# Substitutions in a nanobody against a phage head-tail connector protein

The target is the phage gp6-like head-tail connector protein from Lactobacillaceae.

Target sequence: MAESLITDEMVAEFKAHMHITHSREDPYLRGLLETSAAAVMAITNDKALTDKRVVELVYQRARYAYNDQLEWFDANFQSMLMNLAIENYEGVPDQDNE

Starting nanobody, numbered sequentially: QVKLQQSGGGLVQPGGSLRLSCAASESISGINTMGWYRQAPGNQRELVATIADSGLELYADSVKGRFTISRDNAKNTVYLQMNNLEPGDTAVYYCNLNLVDIGTGKDDYWGQGTQVTVSS

This is the structural model for those sequences.
Amino acid sequence: MAESLITDEMVAEFKAHMHITHSREDPYLRGLLETSAAAVMAITNDKALTDKRVVELVYQRARYAYNDQLEWFDANFQSMLMNLAIENYEGVPDQDNE
Amino acid sequence: QVKLQQSGGGLVQPGGSLRLSCAASESISGINTMGWYRQAPGNQRELVATIADSGLELYADSVKGRFTISRDNAKNTVYLQMNNLEPGDTAVYYCNLNLVDIGTGKDDYWGQGTQVTVSS
Repeated sequence: MAESLITDEMVAEFKAHMHITHSREDPYLRGLLETSAAAVMAITNDKALTDKRVVELVYQRARYAYNDQLEWFDANFQSMLMNLAIENYEGVPDQDNE
Repeated sequence: QVKLQQSGGGLVQPGGSLRLSCAASESISGINTMGWYRQAPGNQRELVATIADSGLELYADSVKGRFTISRDNAKNTVYLQMNNLEPGDTAVYYCNLNLVDIGTGKDDYWGQGTQVTVSS
């Protein structure tokens, strides 16, 4: 059973950050959040969107995308993305010992 | 199921260069990050370099300026060019593919590992 990790609460919280009070764009905003979550999780090795710093990066990426500024997100957040990728990879390897 | 086949590696002298390759068994589409990790005996596996489908490259501080990650999407292959190698770079290097599907979570795929030894 496949369920999006982006909840209605997250959409509402993102709308509050953006000062959006209508629902006309809700499917679009959810899509931006879903795409942004996948991108941030793939870079930072986050597994479940439980780290609030990761969630904030998701909102920031979605905001950049909404404002047609997505090309600046990587550069502006590169250090935080790298730090989280290192922290979240606390290497329990799937590989056996040899 | 995606399989990652690594090639390259071997024994080099300090200051030498090696190029690692990692080919995926099928086309990689969607949101993903490929990368290289390494593990020396008795140590935890550590991030070396990653490259996202967006083109964002990340490097550990210990390899910046010496290693370059790149990918060729037409060949489903990621490369790690390692220059000015040092004894501290000696490790088993693992290729990684991180695919994220928002609906079901994520899939991690790992290559079989390749030994890099820097020794005089």

All structures and binding outcomes here are computed predictions, not measurements.

1. What does S54V/N98S/I102S do to the starting design? The predicted effect is strongly negative, with no reliable binding mode. Originally, binder Ser54 (CDR2) hydrogen-bonds to target Asp74, while in CDR3 Asn98 bonds to target Ala42 and Asn45, and Ile102 lies against target Ser4, Glu34, Ala37 and Ala38. Any of the three substitutions could be responsible.

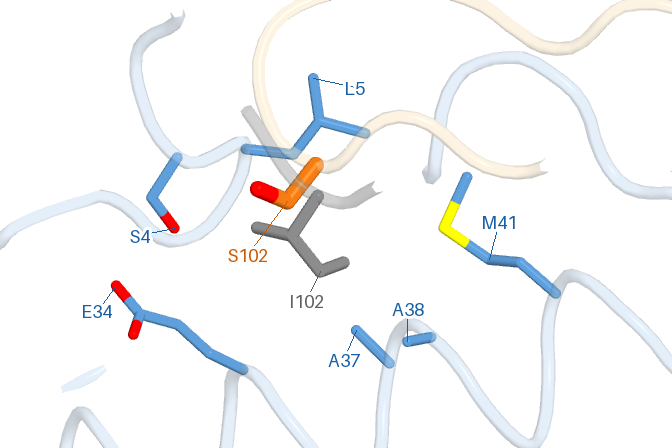
I102S near target Glu34, Ala37 and Ala38, with the old side chain gray, the new one orange and target residues blue. Throughout, dashed lines are the polar contacts of just the one model drawn; the discussion ignores those that don't recur across predictions.

2. How does E57S/I102H fare? Predicted affinity is lower, and the placement becomes uncertain. Binder Glu57 in CDR2 only grazes target Gln78, so the likelier cause is polar histidine replacing Ile102 beside the target's helical alanines.

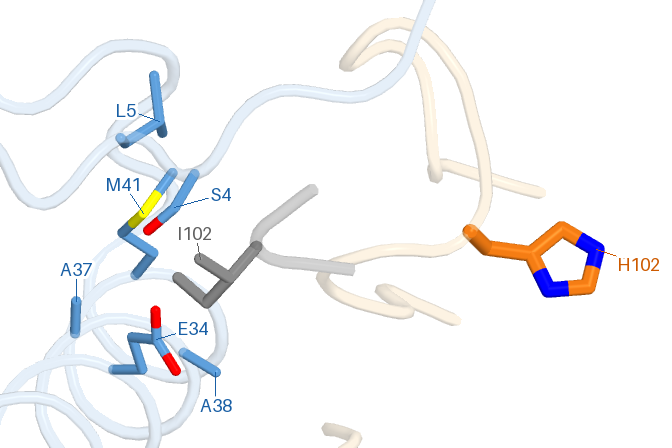
I102H, overlaid on the parent pose, near target Glu34 and Ala38.

3. What follows from N32W/S54K/G103R? The variant comes out far behind in the prediction, without a dependable pose. Binder Asn32 (CDR1) and Gly103 (CDR3) merely brush target Ala42 and Ala2, and Ser54 bonds to target Asp74. All three replacements are much larger, so crowding is plausible.

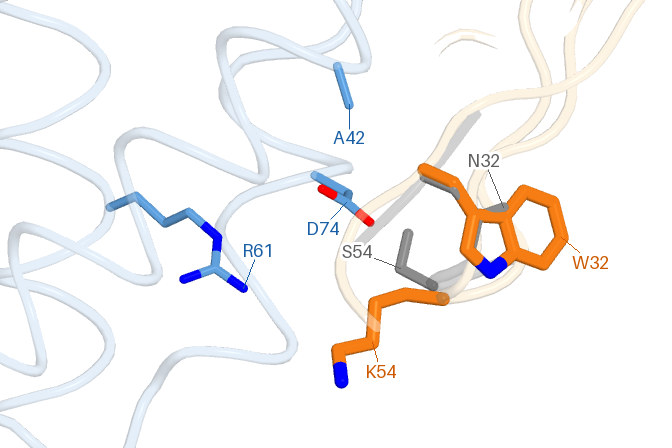
S54K and N32W, overlaid on the parent pose, near target Ala42 and Asp74.

4. What about V100I/I102G/K106R in CDR3? It is predicted to be very damaging, and no convincing complex forms. In the parent sequence, Val100 rests on target Ala38, Met41 and Ala42, and Lys106 bonds to the target's Asp46 backbone near like-charged Lys47. Arginine keeps that charge and glycine removes the Ile102 side chain, but the effects cannot be separated.

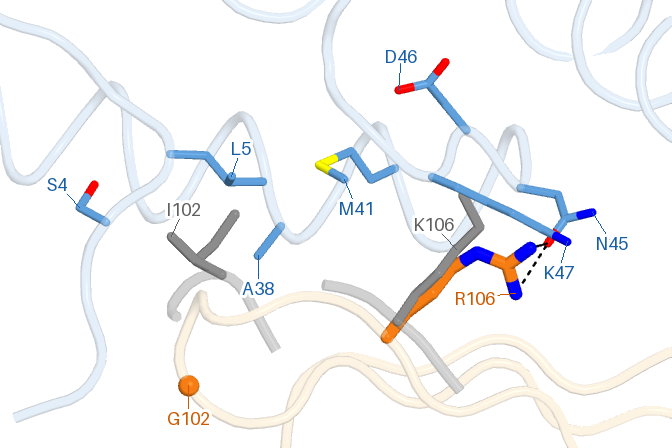
K106R and I102G near target Ala38, Met41, Asp46 and Lys47.

5. How does L56I/L58D in CDR2 compare? It is a much poorer predicted binder, with no settled position. Binder Leu56 originally touches target Ile43, Asp74 and Gln78, and Leu58 touches target Met82. A charge against methionine is probably costly, though the reshaped residue 56 may contribute.

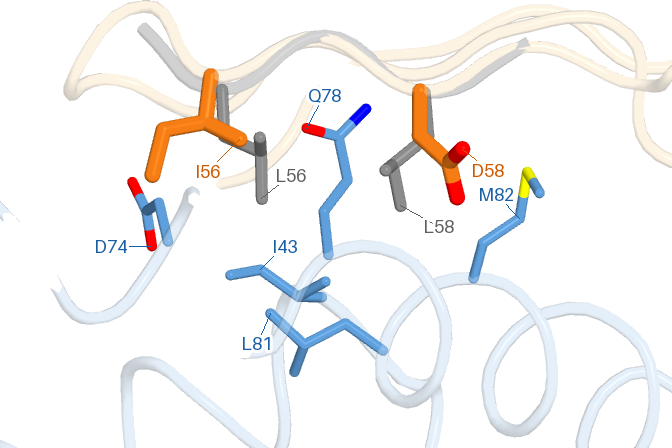
L56I and L58D, overlaid on the parent pose, near target Ile43, Gln78 and Met82.

6. What does I102L do alone? It is predicted to be tolerated, with no clear gain. Binder Leu102 keeps target Glu34 and Ala38 but loses Ser4 and Ala37, suggesting some freedom of shape for an aliphatic side chain here. The parent sequence stays.

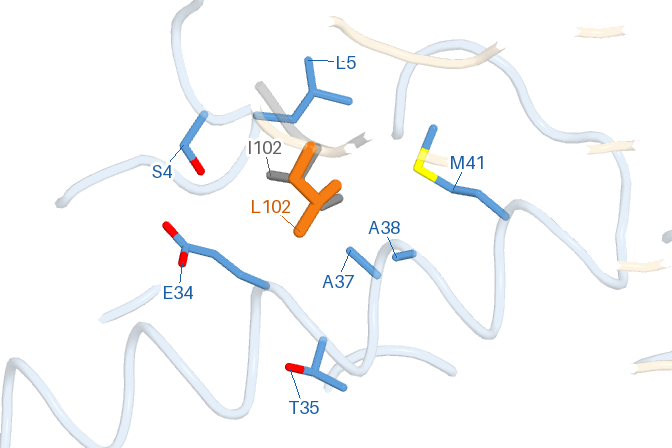
I102L near target Ser4, Glu34, Ala37 and Ala38.

7. What is the result of T33W/V100D? Predicted affinity is much lower, and the model cannot place the nanobody confidently. Binder Thr33 (CDR1) bonds to the target's Ala42 backbone, and Val100 covers the same residue. This nonpolar helix face probably has little room for tryptophan and no partner for aspartate.

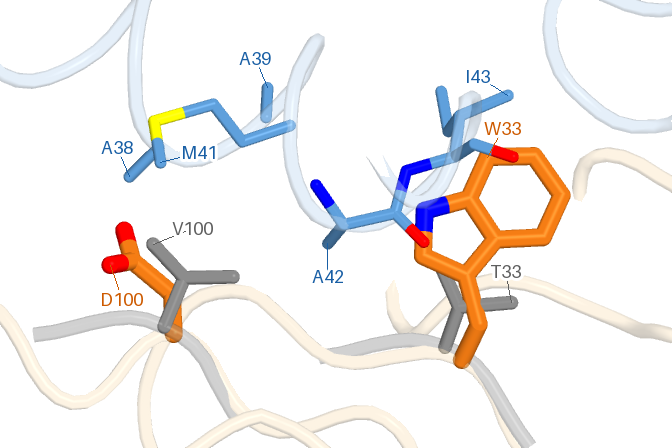
V100D and T33W, overlaid on the parent pose, near target Ala38, Met41 and Ala42.

8. Where does G103L/D107S/D108Y leave CDR3? It comes out ahead in the prediction and becomes the parent sequence. Binder Leu103 meets target Ser4, where glycine only skimmed Ala2. Tyr108 lightly touches target Asn45, Tyr89 and Asn97 instead of Lys47, and position 107 makes no lasting contact either way. Added packing may help, as may shedding two negative charges against an acidic target.

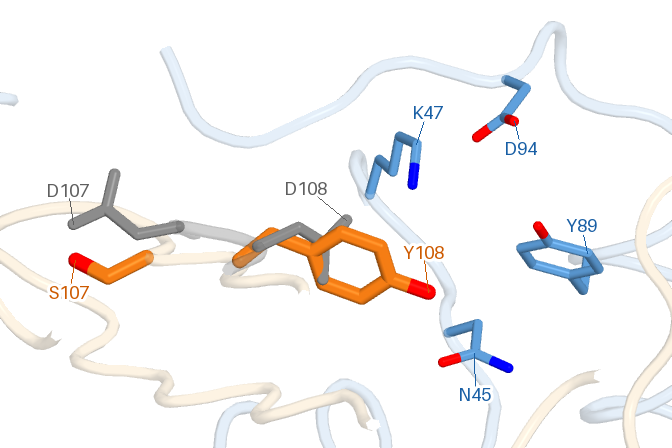
D108Y and D107S near target Asn45, Lys47 and Tyr89.

9. What does I102V/K106L do next? The predicted effect is positive, and both substitutions are carried forward. Binder Val102 keeps target Glu34 and trades packing against Leu5 for a backbone hydrogen bond with it. Leu106 lies along target Asn45, Asp46 and Lys47, exchanging lysine's bond to Asp46 for a backbone bond with Lys47. Elsewhere, binder Tyr108 gains a bond to target Asn45, and Leu56 leaves target Ile43. Backbone pairing and relief of charge repulsion could both contribute.

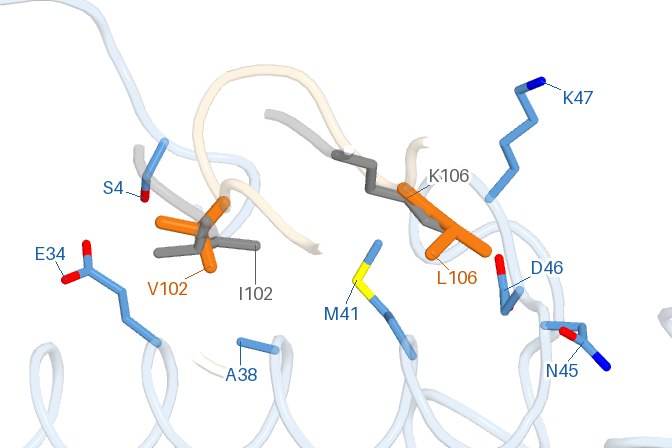
I102V and K106L near target Glu34, Asp46 and Lys47.

10. How does L56S perform? It is predicted to be severely damaging, leaving no trustworthy pose. Binder Leu56 sits against target Asp74 and Gln78, and serine is probably too small and polar to cover that helical surface.

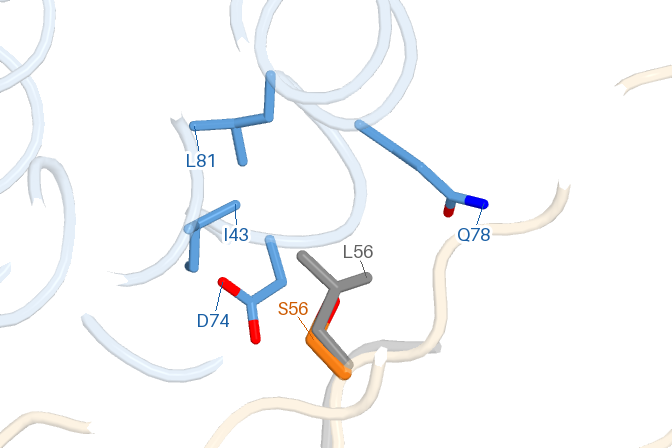
L56S, overlaid on the parent pose, near target Asp74 and Gln78.

11. What happens with Y109S in CDR3? Predicted affinity is about unchanged, and the parent sequence stays. Binder Tyr109 leans on Asn97 in the target's tail, whereas serine has no steady partner, so the ring apparently adds little.

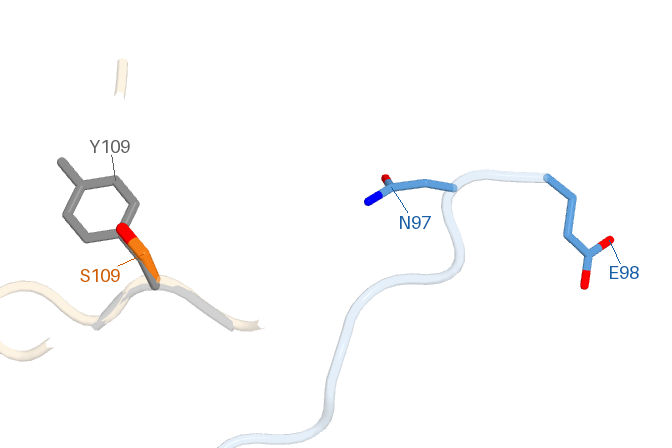
Y109S near target Asn97 and Glu98.

12. And Y109K? This is a better predicted binder and the new parent sequence. Binder Lys109 exchanges the Asn97 contact for target Asp96 and Glu98, forming a salt bridge with the latter. Since serine changed little, the added charge probably explains the gain. Binder Gln1 and Arg45 also gain bonds to target Glu98 and Asp94, and Thr33 reaches target Ile43, although Tyr108 loses its bond to target Asn45.

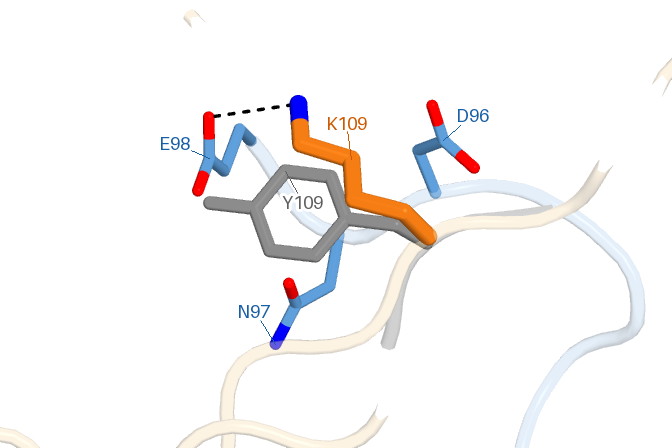
Y109K near target Asp96, Asn97 and Glu98.

13. What comes of L106Y? It falls behind in the prediction. Binder Leu106 follows the target's Asn45 to Lys47 loop and makes backbone bonds with Lys47 and Asn97, but tyrosine retains only packing against Lys47. Despite new contacts elsewhere, the tail bonds from binder Gln1 and Arg45 also disappear. The ring seems to fit this loop less well.

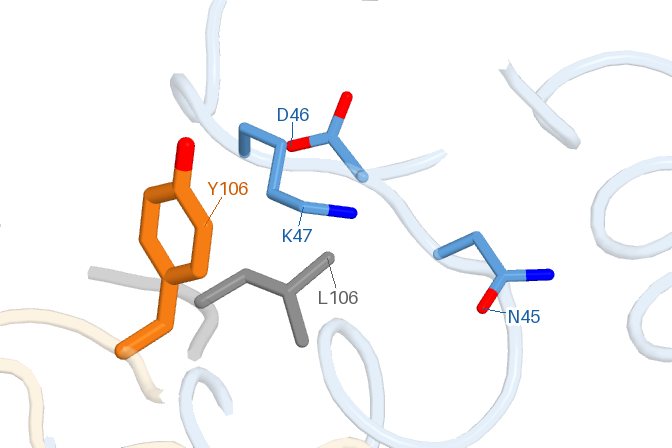
L106Y near target Asn45, Asp46 and Lys47.

14. How does A52L/L56I in CDR2 turn out? The predicted effect is negative. Binder Leu52 adds target Ala39 to alanine's Ile43 contact, but Ile56 keeps only target Asp74, losing Gln78. Binder Ser54 also loses its bond, and Leu47 leaves target Ala85. Either extra bulk or altered branching may shift the loop.

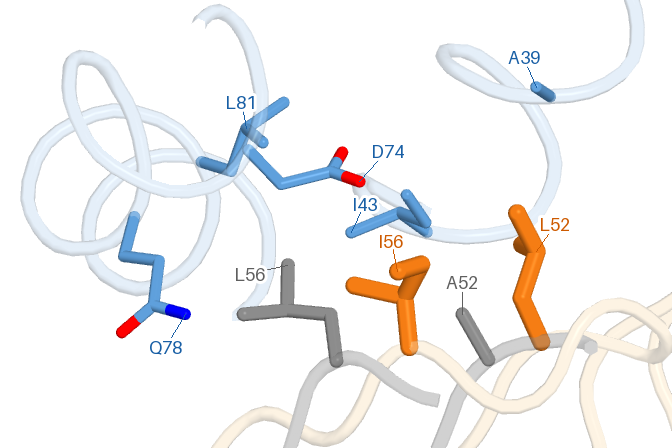
L56I and A52L near target Ala39, Ile43, Asp74 and Gln78.

15. What does N98W/Y108F bring? Predicted affinity drops sharply. Binder Trp98 touches target Ala42, Asn45, Lys47 and Val92 but lacks asparagine's hydrogen bonds to the first two. Phe108 keeps target Val92, Pro93 and backbone bonding to Asn97, yet loses tyrosine's packing along Gln95 to Asn97. Binder Gln1 and Arg45 lose their tail bonds too. Extra bulk apparently cannot replace polar contacts, though neither substitution is isolated.

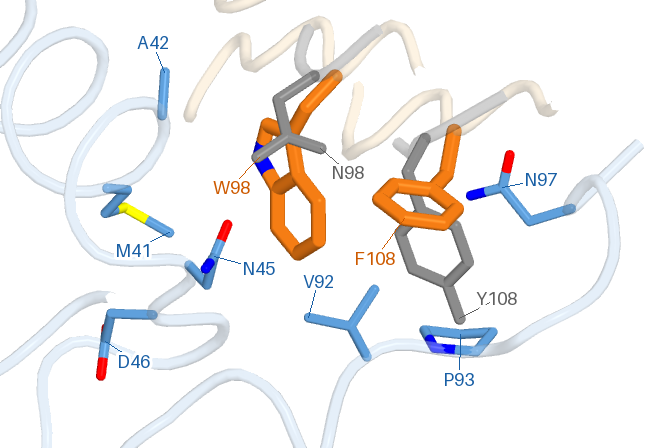
Y108F and N98W near target Ala42, Asn45, Val92 and Asn97.

16. What is the effect of S54T? It is predicted to be tolerated, without advantage, and is not kept. Binder Thr54 only grazes target Asp74, and Leu106 loses its hold on target Asp46 and its backbone bond with Lys47. Serine's hydrogen bond therefore seems dispensable.

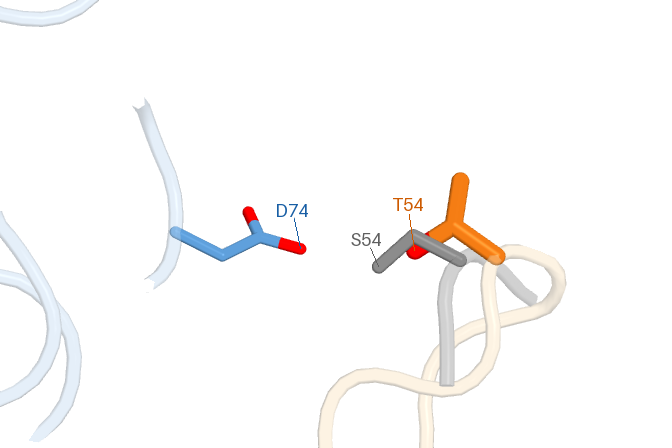
S54T near target Asp74.

17. What does L58D do by itself? It is a far poorer predicted binder, with no credible placement. Binder Leu58 covers target Gln78, Leu81 and Met82, a largely hydrophobic patch where burying a charge is probably expensive. This substitution alone could account for the result of step 5.

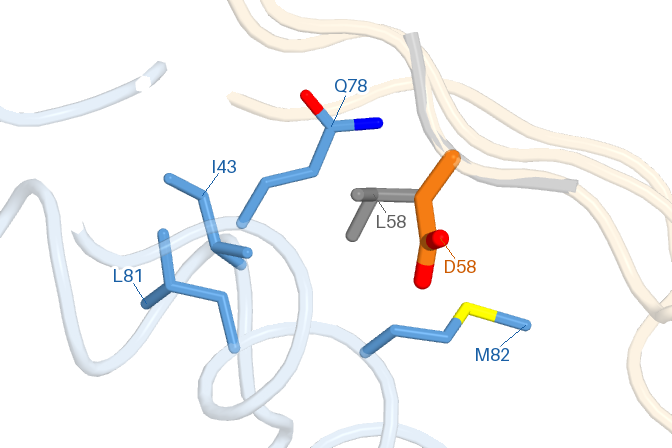
L58D, overlaid on the parent pose, near target Gln78, Leu81 and Met82.

18. How does V100F compare? The predicted effect is strongly negative. Binder Phe100 keeps target Ala38 and Met41 and reaches Leu5, but leaves Ala42. Binder Leu106 and Tyr108 gain contacts, while Val102 loses its backbone bond with target Leu5 and Arg45 releases target Asp94. The large ring probably displaces CDR3.

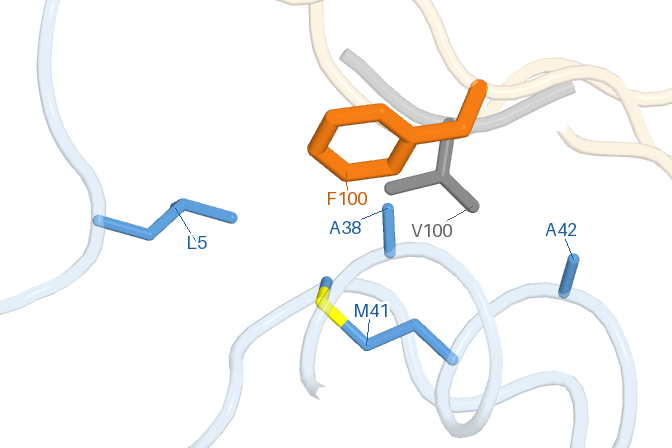
V100F near target Leu5, Ala38, Met41 and Ala42.

The best design comes from step 12 and carries I102V/G103L/K106L/D107S/D108Y/Y109K. It is a far better predicted binder than the start, with a confidently modelled interface.

Final sequence: QVKLQQSGGGLVQPGGSLRLSCAASESISGINTMGWYRQAPGNQRELVATIADSGLELYADSVKGRFTISRDNAKNTVYLQMNNLEPGDTAVYYCNLNLVDVLTGLSYKWGQGTQVTVSS

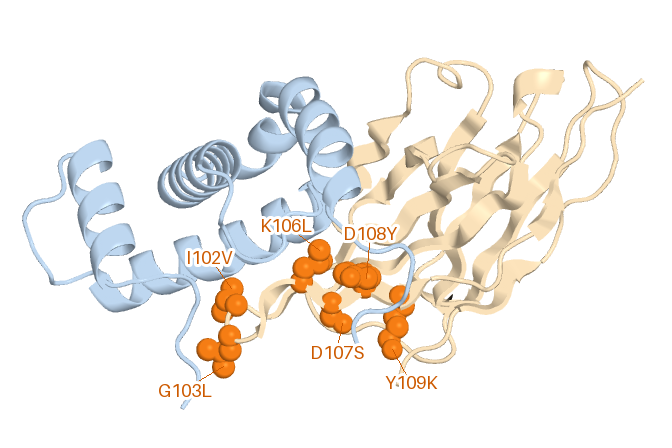
The final complex, with the target pale blue, the binder pale orange and the substituted side chains as orange spheres.

The predictions favor compact binder side chains on the target helix around Ala38 and Ala42: Thr33, Val100 and an aliphatic residue at 102, with Asn98 bonding to target Ala42 and Asn45. They favor binder leucines at 56 and 58 against the helix running through Asp74 to Met82, and at 106 along the Lys47 loop. The target's acidic tail suits binder Lys109, supported by Tyr108 and framework residues Gln1, Arg45 and Trp110. The changes to avoid are a charge at binder position 58, serine at 56 and large rings at 100 or 106, and probably also bulk at 33 or 98 and polar residues at 100 or 102.